The starting design was a helical, highly charged minibinder of 93 residues, and its target was a bacterial DUF2190 family protein, or possibly one domain of it. The binder could not be placed on the target with any confidence, so there was no defined interface to begin with.

Target sequence: MGRQIGEQLAGRSILRLPVAKGTKLVDGDIVALNAEGYAVQASKAADLVAAGAAQEHADNTAGENGDCYVRVQRGVFVLKNEGDIKETDLLKPCYFAGPDSVTLTADGSSVAGKVFAVEGDVVAVDMF

Starting binder sequence: DEDEYEEFRRELRAFYRFMRRQYRRFREKRKKNGGSKGNKKKKKLIIRFFIRVFIVNLENTPRNYRRYARNREYYEEYEEEIEEFEEELEEDD

Backbone model:
Amino acid sequence: MGRQIGEQLAGRSILRLPVAKGTKLVDGDIVALNAEGYAVQASKAADLVAAGAAQEHADNTAGENGDCYVRVQRGVFVLKNEGDIKETDLLKPCYFAGPDSVTLTADGSSVAGKVFAVEGDVVAVDMF
Amino acid sequence: DEDEYEEFRRELRAFYRFMRRQYRRFREKRKKNGGSKGNKKKKKLIIRFFIRVFIVNLENTPRNYRRYARNREYYEEYEEEIEEFEEELEEDD
Repeated sequence: MGRQIGEQLAGRSILRLPVAKGTKLVDGDIVALNAEGYAVQASKAADLVAAGAAQEHADNTAGENGDCYVRVQRGVFVLKNEGDIKETDLLKPCYFAGPDSVTLTADGSSVAGKVFAVEGDVVAVDMF
Repeated sequence: DEDEYEEFRRELRAFYRFMRRQYRRFREKRKKNGGSKGNKKKKKLIIRFFIRVFIVNLENTPRNYRRYARNREYYEEYEEEIEEFEEELEEDD
């Protein structure tokens, strides 16, 4: 489906995305688009499209889909390693295991990005 | 121009805040798990890893890479924040 419902600023790596109903995002949260194209916090769930990191607080807990927006930075981000990602997995897709963690196991989840670098308990995930 | 410069600074701040938040969450998890004495060396490795990723983002954001990624003035502006990260690690338990 469409990877962006919101507005991408020309020549920049920042997205302006509509926020899903019942969702609260804080500065630094990893953000994904749900199947309807609205921003949610990343989680172990199917049919998410990884977007990047929130640049601001956006609280839509009492609103409907798209009642507010959030700016999301694209880039390479450090997430927790569930323990199964090794240096030999460089450039492989990894999948959300939680709101700030990743695994190589795809079941019941969505691609978070590609493995960029590994340092024990943390993984740099390419979400460009 | 001035609009591109302000957007660059906003992107850097957003990414810097994200890295600090991720580091804090990682540190709190280690405190709950009863980190060992060797943790100071491991903490330094983790902070340097976070800093490496920060620099990668500086160099690989398309606009930043072409205009500002190799500008020494902007790197020097953020070197103090990088050292603040390292000091925060060395003083934490």

All structures and changes in binding described here were computed, and none was measured. Each trial made one or more replacements in the baseline, the best design up to that point, and was judged against it.

## Trial 1: R10E

R10E, in the binder's first helix, left predicted affinity about the same. It turned a positive side chain into a negative one, but neither version had a reliable position on the target, so there were no contacts to compare. The starting design remained the baseline.

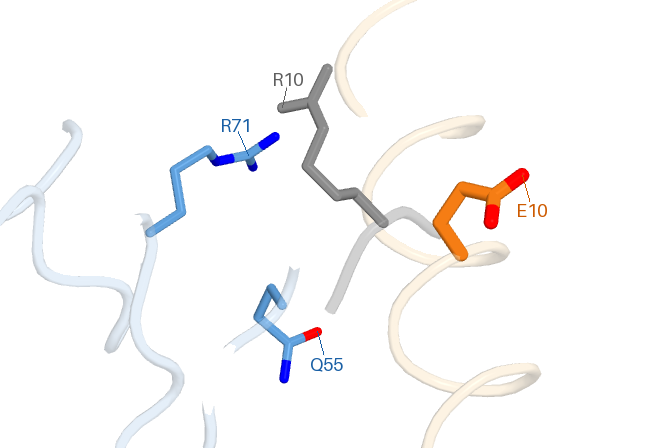
R10E is shown near target Q55 and R71, with the old side chain in gray, the new one in orange and target residues in blue. These views use one predicted model apiece and draw its polar contacts as dashes; the text counts only contacts that most of the models share.

## Trial 2: R10Q and N57S

Pairing R10Q in the first helix with N57S in the second was predicted to be harmful, and both were discarded. One removed a charge and the other shortened a polar side chain. With the placement still uncertain and neither replacement tried alone, the loss could not be assigned to either.

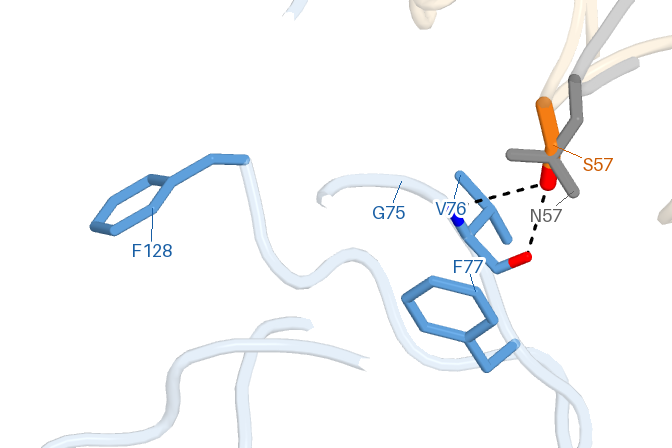
N57S is shown with target G75, V76, F77 and F128.

## Trial 3: A14W

With A14W, in the first helix, predicted affinity was far higher. The binder now had a defined position, in which the tryptophan lay against target A53, Q55, Q73 and F77 and formed a hydrogen bond to target D27. Alanine offers only a methyl group, whereas tryptophan combines a broad ring with an NH donor, and that combination probably anchored the helix on this partly polar patch. A14W entered the baseline.

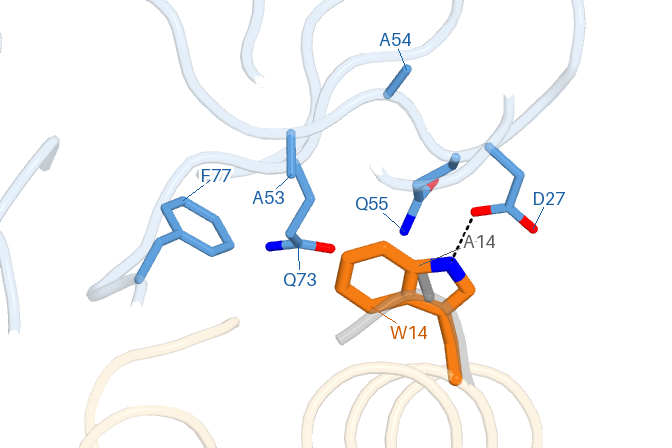
A14W is shown among target D27, A53, Q55, Q73 and F77.

## Trial 4: R63Q

The loop replacement R63Q made little difference to computed binding. The binder's arginine had rested against target R12, bringing two positive charges together. Glutamine only grazed target A10 and S13, while binder K29 gained contact with target K80. Relief from repulsion may have been offset by the lost packing. The baseline kept R63.

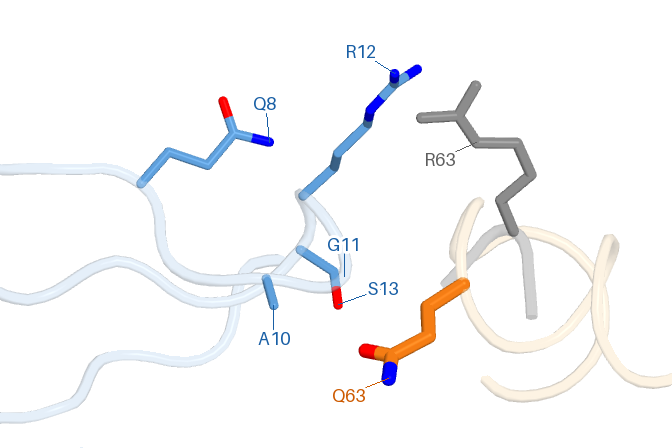
R63Q is shown beside target A10, R12 and S13.

## Trial 5: L45F

L45F, in the second helix, was predicted to be harmless but brought no gain, and it was not kept. Leucine had made only marginal contact with target E119, and phenylalanine did the same. A larger nonpolar group apparently had little to offer that acidic neighbor.

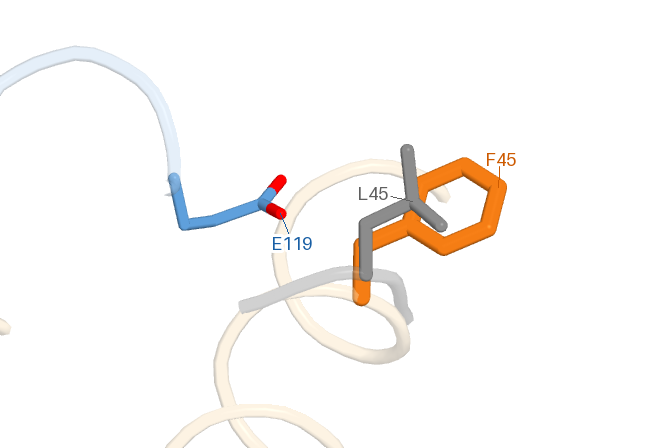
L45F is shown next to target E119.

## Trial 6: F18L

Predicted affinity held steady with F18L, in the first helix. Phenylalanine had touched target G28, A53 and F77, whereas leucine reached only F77, and binder V56 lost contact with target V76. The aromatic ring therefore seemed to contribute less than its contacts implied. The baseline was unchanged.

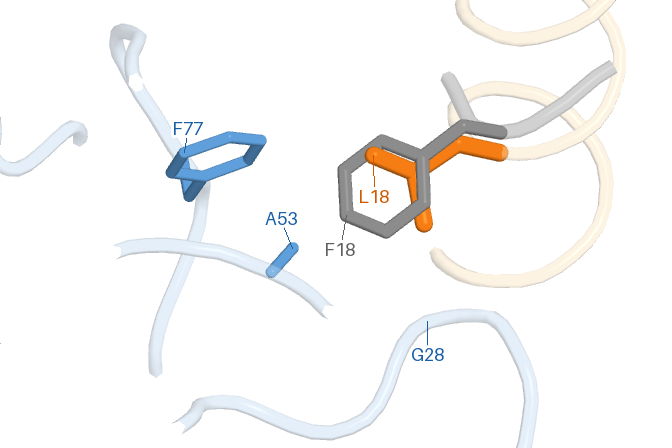
F18L is shown with target G28, A53 and F77.

## Trial 7: E11K

The calculation neither favored nor disfavored E11K, in the first helix. Glutamate had brushed target I14, and lysine instead brushed target S13 and Q73. Elsewhere, binder K29 no longer lay near the like charge of target K80. Neither side chain at position 11 formed a salt bridge, which may explain why reversing the charge mattered so little. E11 stayed.

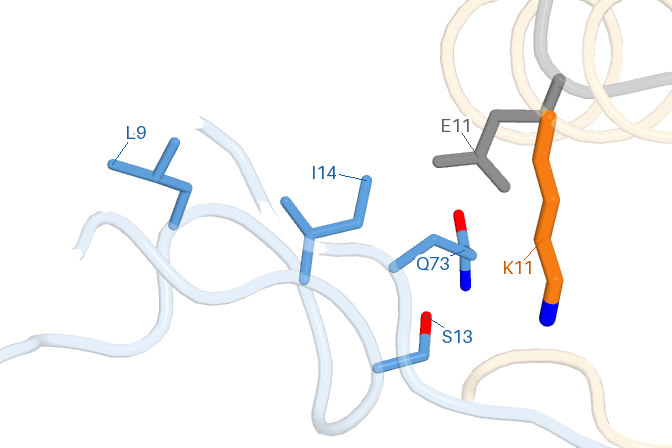
E11K is shown near target S13, I14 and Q73.

## Trial 8: E11I

E11I left computed binding essentially where it was. The nonpolar isoleucine made fuller contact with target I14 than glutamate had, while binder F15 settled against target F77 and binder Y65 against target A10. The contacts did not explain why this added packing brought no benefit. The replacement was set aside.

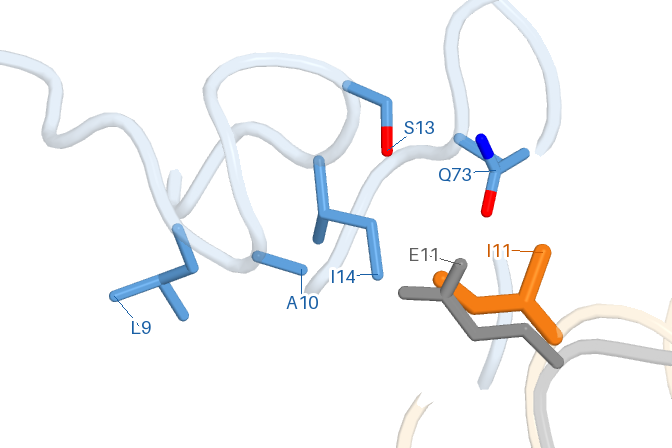
E11I is shown near target A10, S13, I14 and Q73.

## Trial 9: F18T

F18T was expected to enhance affinity. Threonine gave up the phenylalanine's contacts with target G28, A53 and F77 and made no lasting ones of its own. Its neighbors in the first helix gained, however: binder F15 and M19 met target F77, and binder R17 formed a salt bridge with target D27. A side chain smaller than either phenylalanine or leucine may have let the helix seat better. F18T joined A14W in the baseline.

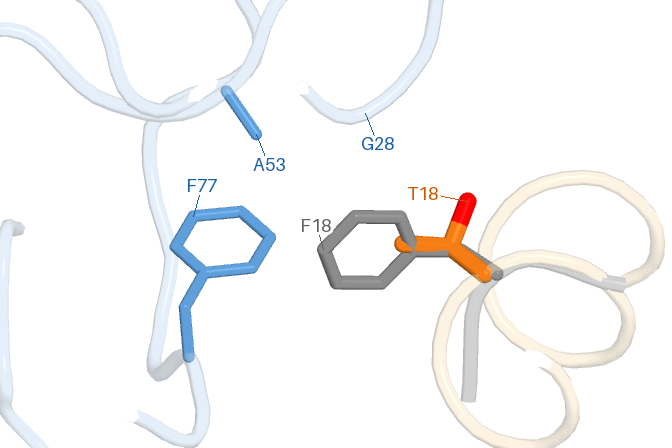
F18T is shown with target G28, A53 and F77.

## Trial 10: R67E

Computed binding went down with R67E, in the third helix. Arginine had made no consistent contact, and glutamate only skimmed target G11. Salt bridges appeared from binder E7 to target R71 and from binder K29 to target D100, but binder M19 parted from target F77. That nonpolar contact may have been worth more than the new charge pairs. R67 was retained.

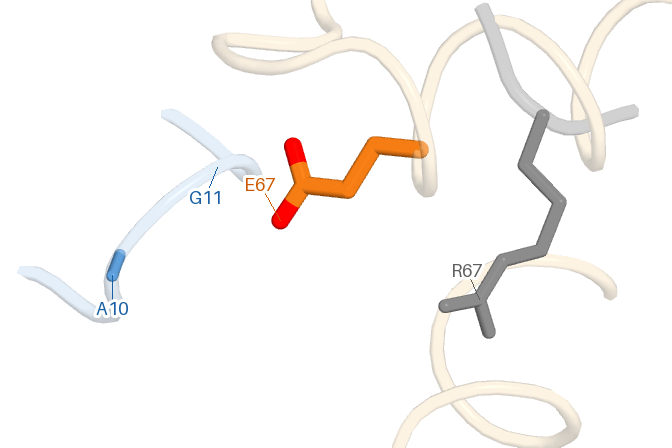
R67E is shown near target A10 and G11, with the old binder laid onto the new pose.

## Trial 11: F26I and K29W

Together, F26I and K29W in the first helix were predicted to be helpful. Isoleucine preserved the phenylalanine's contact with target V122 and also reached target K80. The binder's lysine had sat close to that same positive K80, whereas tryptophan lay against both K80 and target D121. Binder R30 also engaged, forming packing and a salt bridge with D121 and a hydrogen bond to the backbone of target E119, although binder I46 lost its contact with E119.

Exchanging charge repulsion for packing was a plausible cause, but neither replacement was tested alone. Both were carried forward.

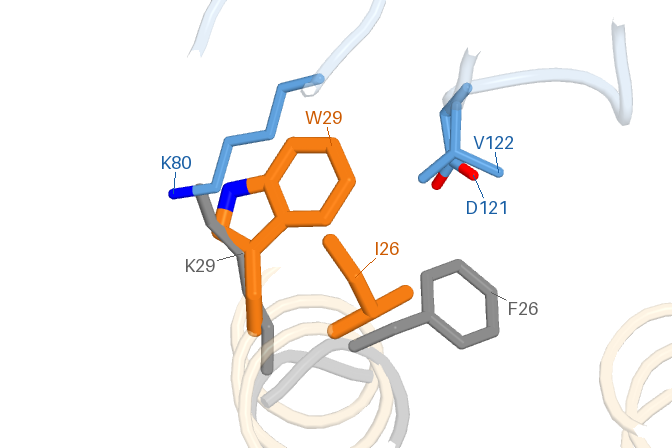
F26I and K29W are shown with target K80, D121 and V122.

## Trial 12: R67E

Repeated on the new baseline, R67E was disfavored by the calculation and dropped. Neither side chain held a steady contact with the target. As before, binder E7 paired with target R71 while binder M19 left target F77, and this time binder Q22 also lost its packing and backbone hydrogen bond at target V78. The charge reversal seemed to act indirectly, perhaps by shifting how the first helix sat.

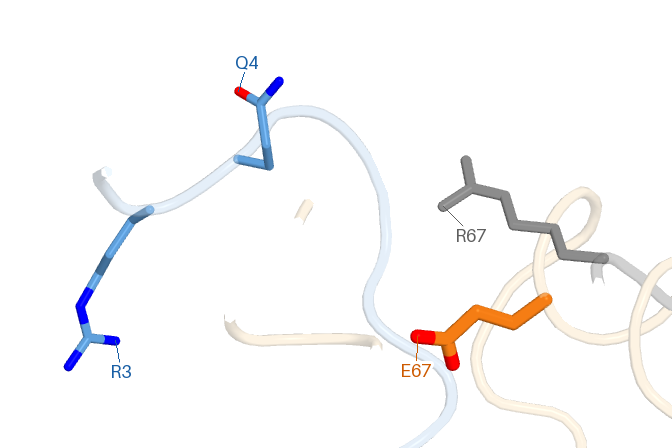
R67E is shown with target R3 and Q4.

## Trial 13: D92Y

Computed binding went up with D92Y, in the loop at the binder's C-terminal end. An acidic side chain became a neutral aromatic one, but neither touched the target consistently, so the contacts offered no explanation. D92Y was added to the baseline.

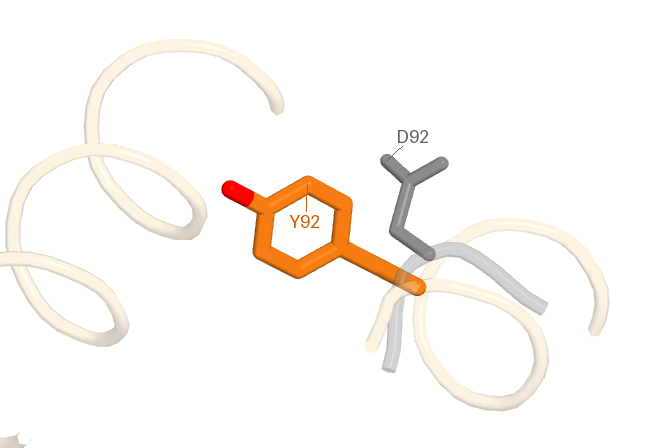
D92Y is shown with no target residue close enough to be drawn.

## Trial 14: L45R

L45R had no appreciable effect on predicted affinity and was not adopted. Where leucine had scarcely reached target E119, arginine lay against it and formed a salt bridge. Charged groups must shed some water to pair up, and that cost may have cancelled the attraction.

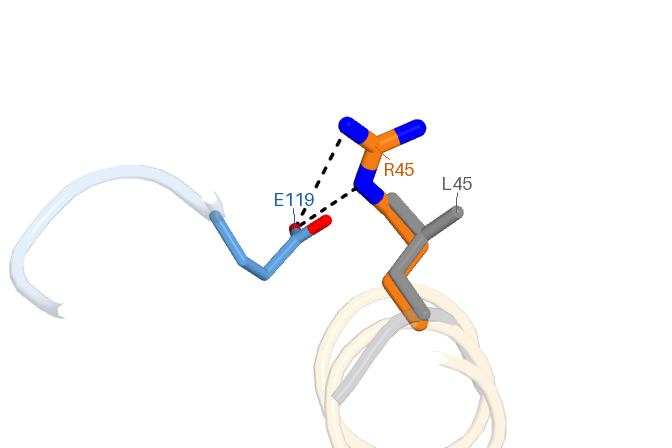
L45R is shown next to target E119.

## Trial 15: Q22L

Predicted affinity was far lower with Q22L, in the first helix. Glutamine had both packed against target V78 and formed a hydrogen bond to its backbone. Leucine, whose side chain cannot make that bond, hardly touched V78. Binder R52 also lost contact with target F116, and a salt bridge gained between binder R17 and target D27 did not compensate. The replacement probably deprived a backbone group on the target strand of its partner. Q22 was kept.

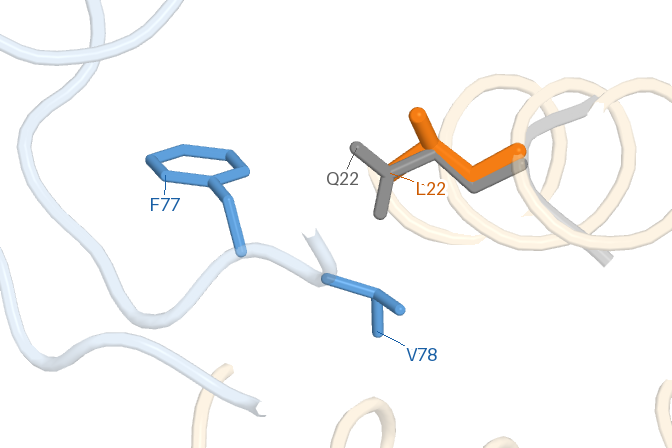
Q22L is shown beside target F77 and V78.

## Trial 16: R30G

R30G, in the first helix, was expected to reduce affinity. Glycine retained neither the arginine's hydrogen bond to the backbone of target E119 nor its packing and salt bridge with target D121. Binder M19, R52 and V56 also separated from target F77, F116 and V76, respectively. Beyond these losses, glycine's flexibility may have weakened the helix. The baseline kept R30.

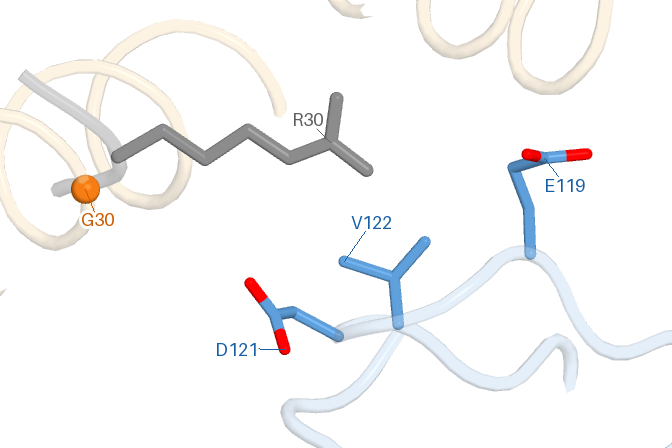
R30G is shown with target E119, D121 and V122.

## Trial 17: V56K

In the second helix, V56K was predicted to be harmless, though no improvement. Valine had contacted target V76 and F116, while lysine held only F116. The hydrocarbon part of lysine may have stood in for some of the valine's packing. The baseline did not change.

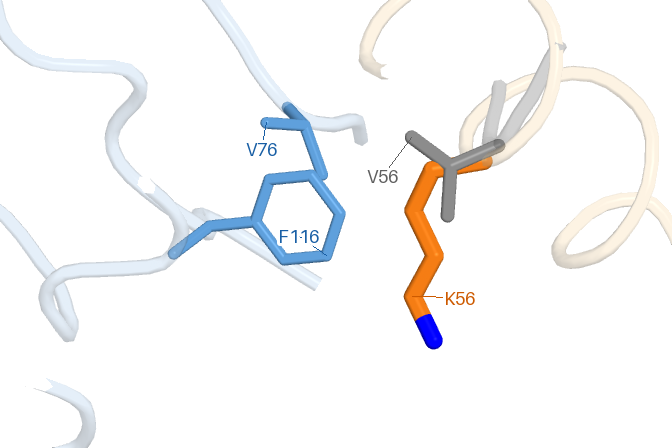
V56K is shown with target V76 and F116.

## Trial 18: R21N

Computed binding barely moved with R21N, in the first helix. Arginine had formed a salt bridge with target D27, and the shorter, neutral asparagine made no lasting contact. This charge pair thus appeared dispensable, but with nothing gained, R21 remained.

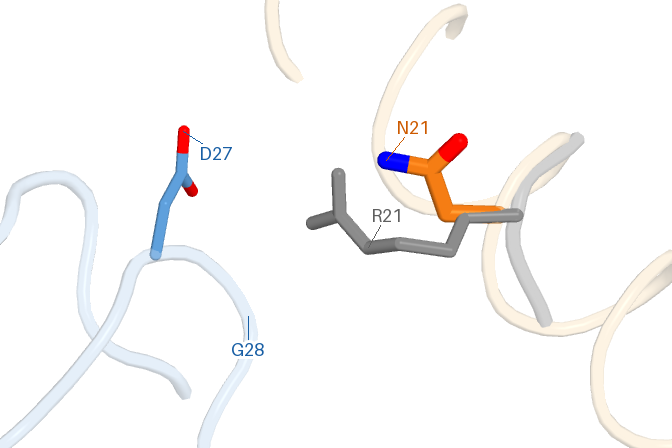
R21N is shown near target D27 and G28.

## Trial 19: Q22F

The calculation disfavored Q22F, and it was not kept. Phenylalanine lay against target F77 and V78 but lacked glutamine's hydrogen bond to the V78 backbone, and binder R52 lost contact with target F116. Better packing may explain why the penalty was smaller than with leucine, yet neither nonpolar side chain made up for the amide.

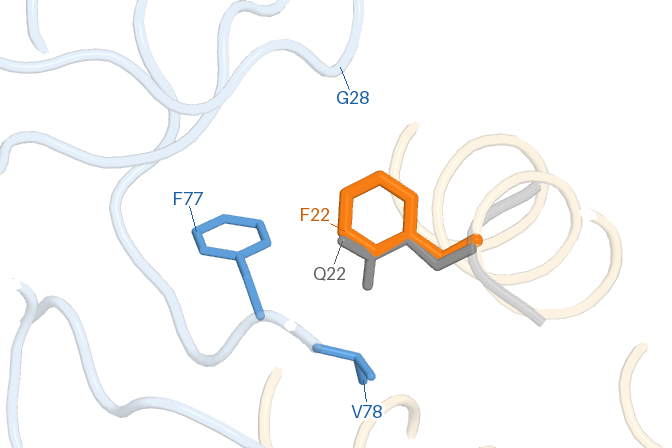
Q22F is shown with target G28, F77 and V78.

## The best design and what the target wants

The best design carried A14W, F18T, F26I, K29W and D92Y. Its predicted affinity was far higher than that of the starting design, and its interface was modelled with confidence.

Final binder sequence: DEDEYEEFRRELRWFYRTMRRQYRRIREWRKKNGGSKGNKKKKKLIIRFFIRVFIVNLENTPRNYRRYARNREYYEEYEEEIEEFEEELEEYD

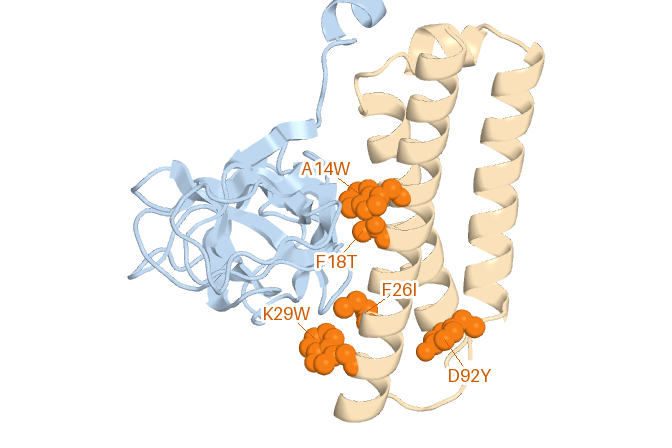
The final complex is shown with the target in pale blue, the binder in pale orange and the side chains that differ from the start as orange spheres.

Two binder helices carried the interface, largely against the target's strands. On the first, the predictions favored a large aromatic side chain able to donate a hydrogen bond at position 14, facing target D27 and F77. They favored a small residue at 18, with binder F15 and M19 covering F77. Glutamine at 22 and arginine at 30 reached the target backbone at V78 and E119, and isoleucine at 26 with tryptophan at 29 was favored as a pair near target K80, D121 and V122.

On the second helix, binder F49 spread across target V78 and much of the stretch from A117 to A124. Binder F50, V53 and V56 added nonpolar packing around target V76, V78 and F116, and binder N57 formed a hydrogen bond to the V76 backbone. Of these positions only 56 was varied alone, and it tolerated lysine. Away from the interface, tyrosine at binder position 92 was favored for no evident reason.

The predictions argued against leucine or phenylalanine at binder position 22, glycine at 30 and glutamate at 67, and were indifferent to salt bridges from 21 and 45. Overall, they favored a binder that combined close packing with hydrogen bonds to the backbone of the target's strands.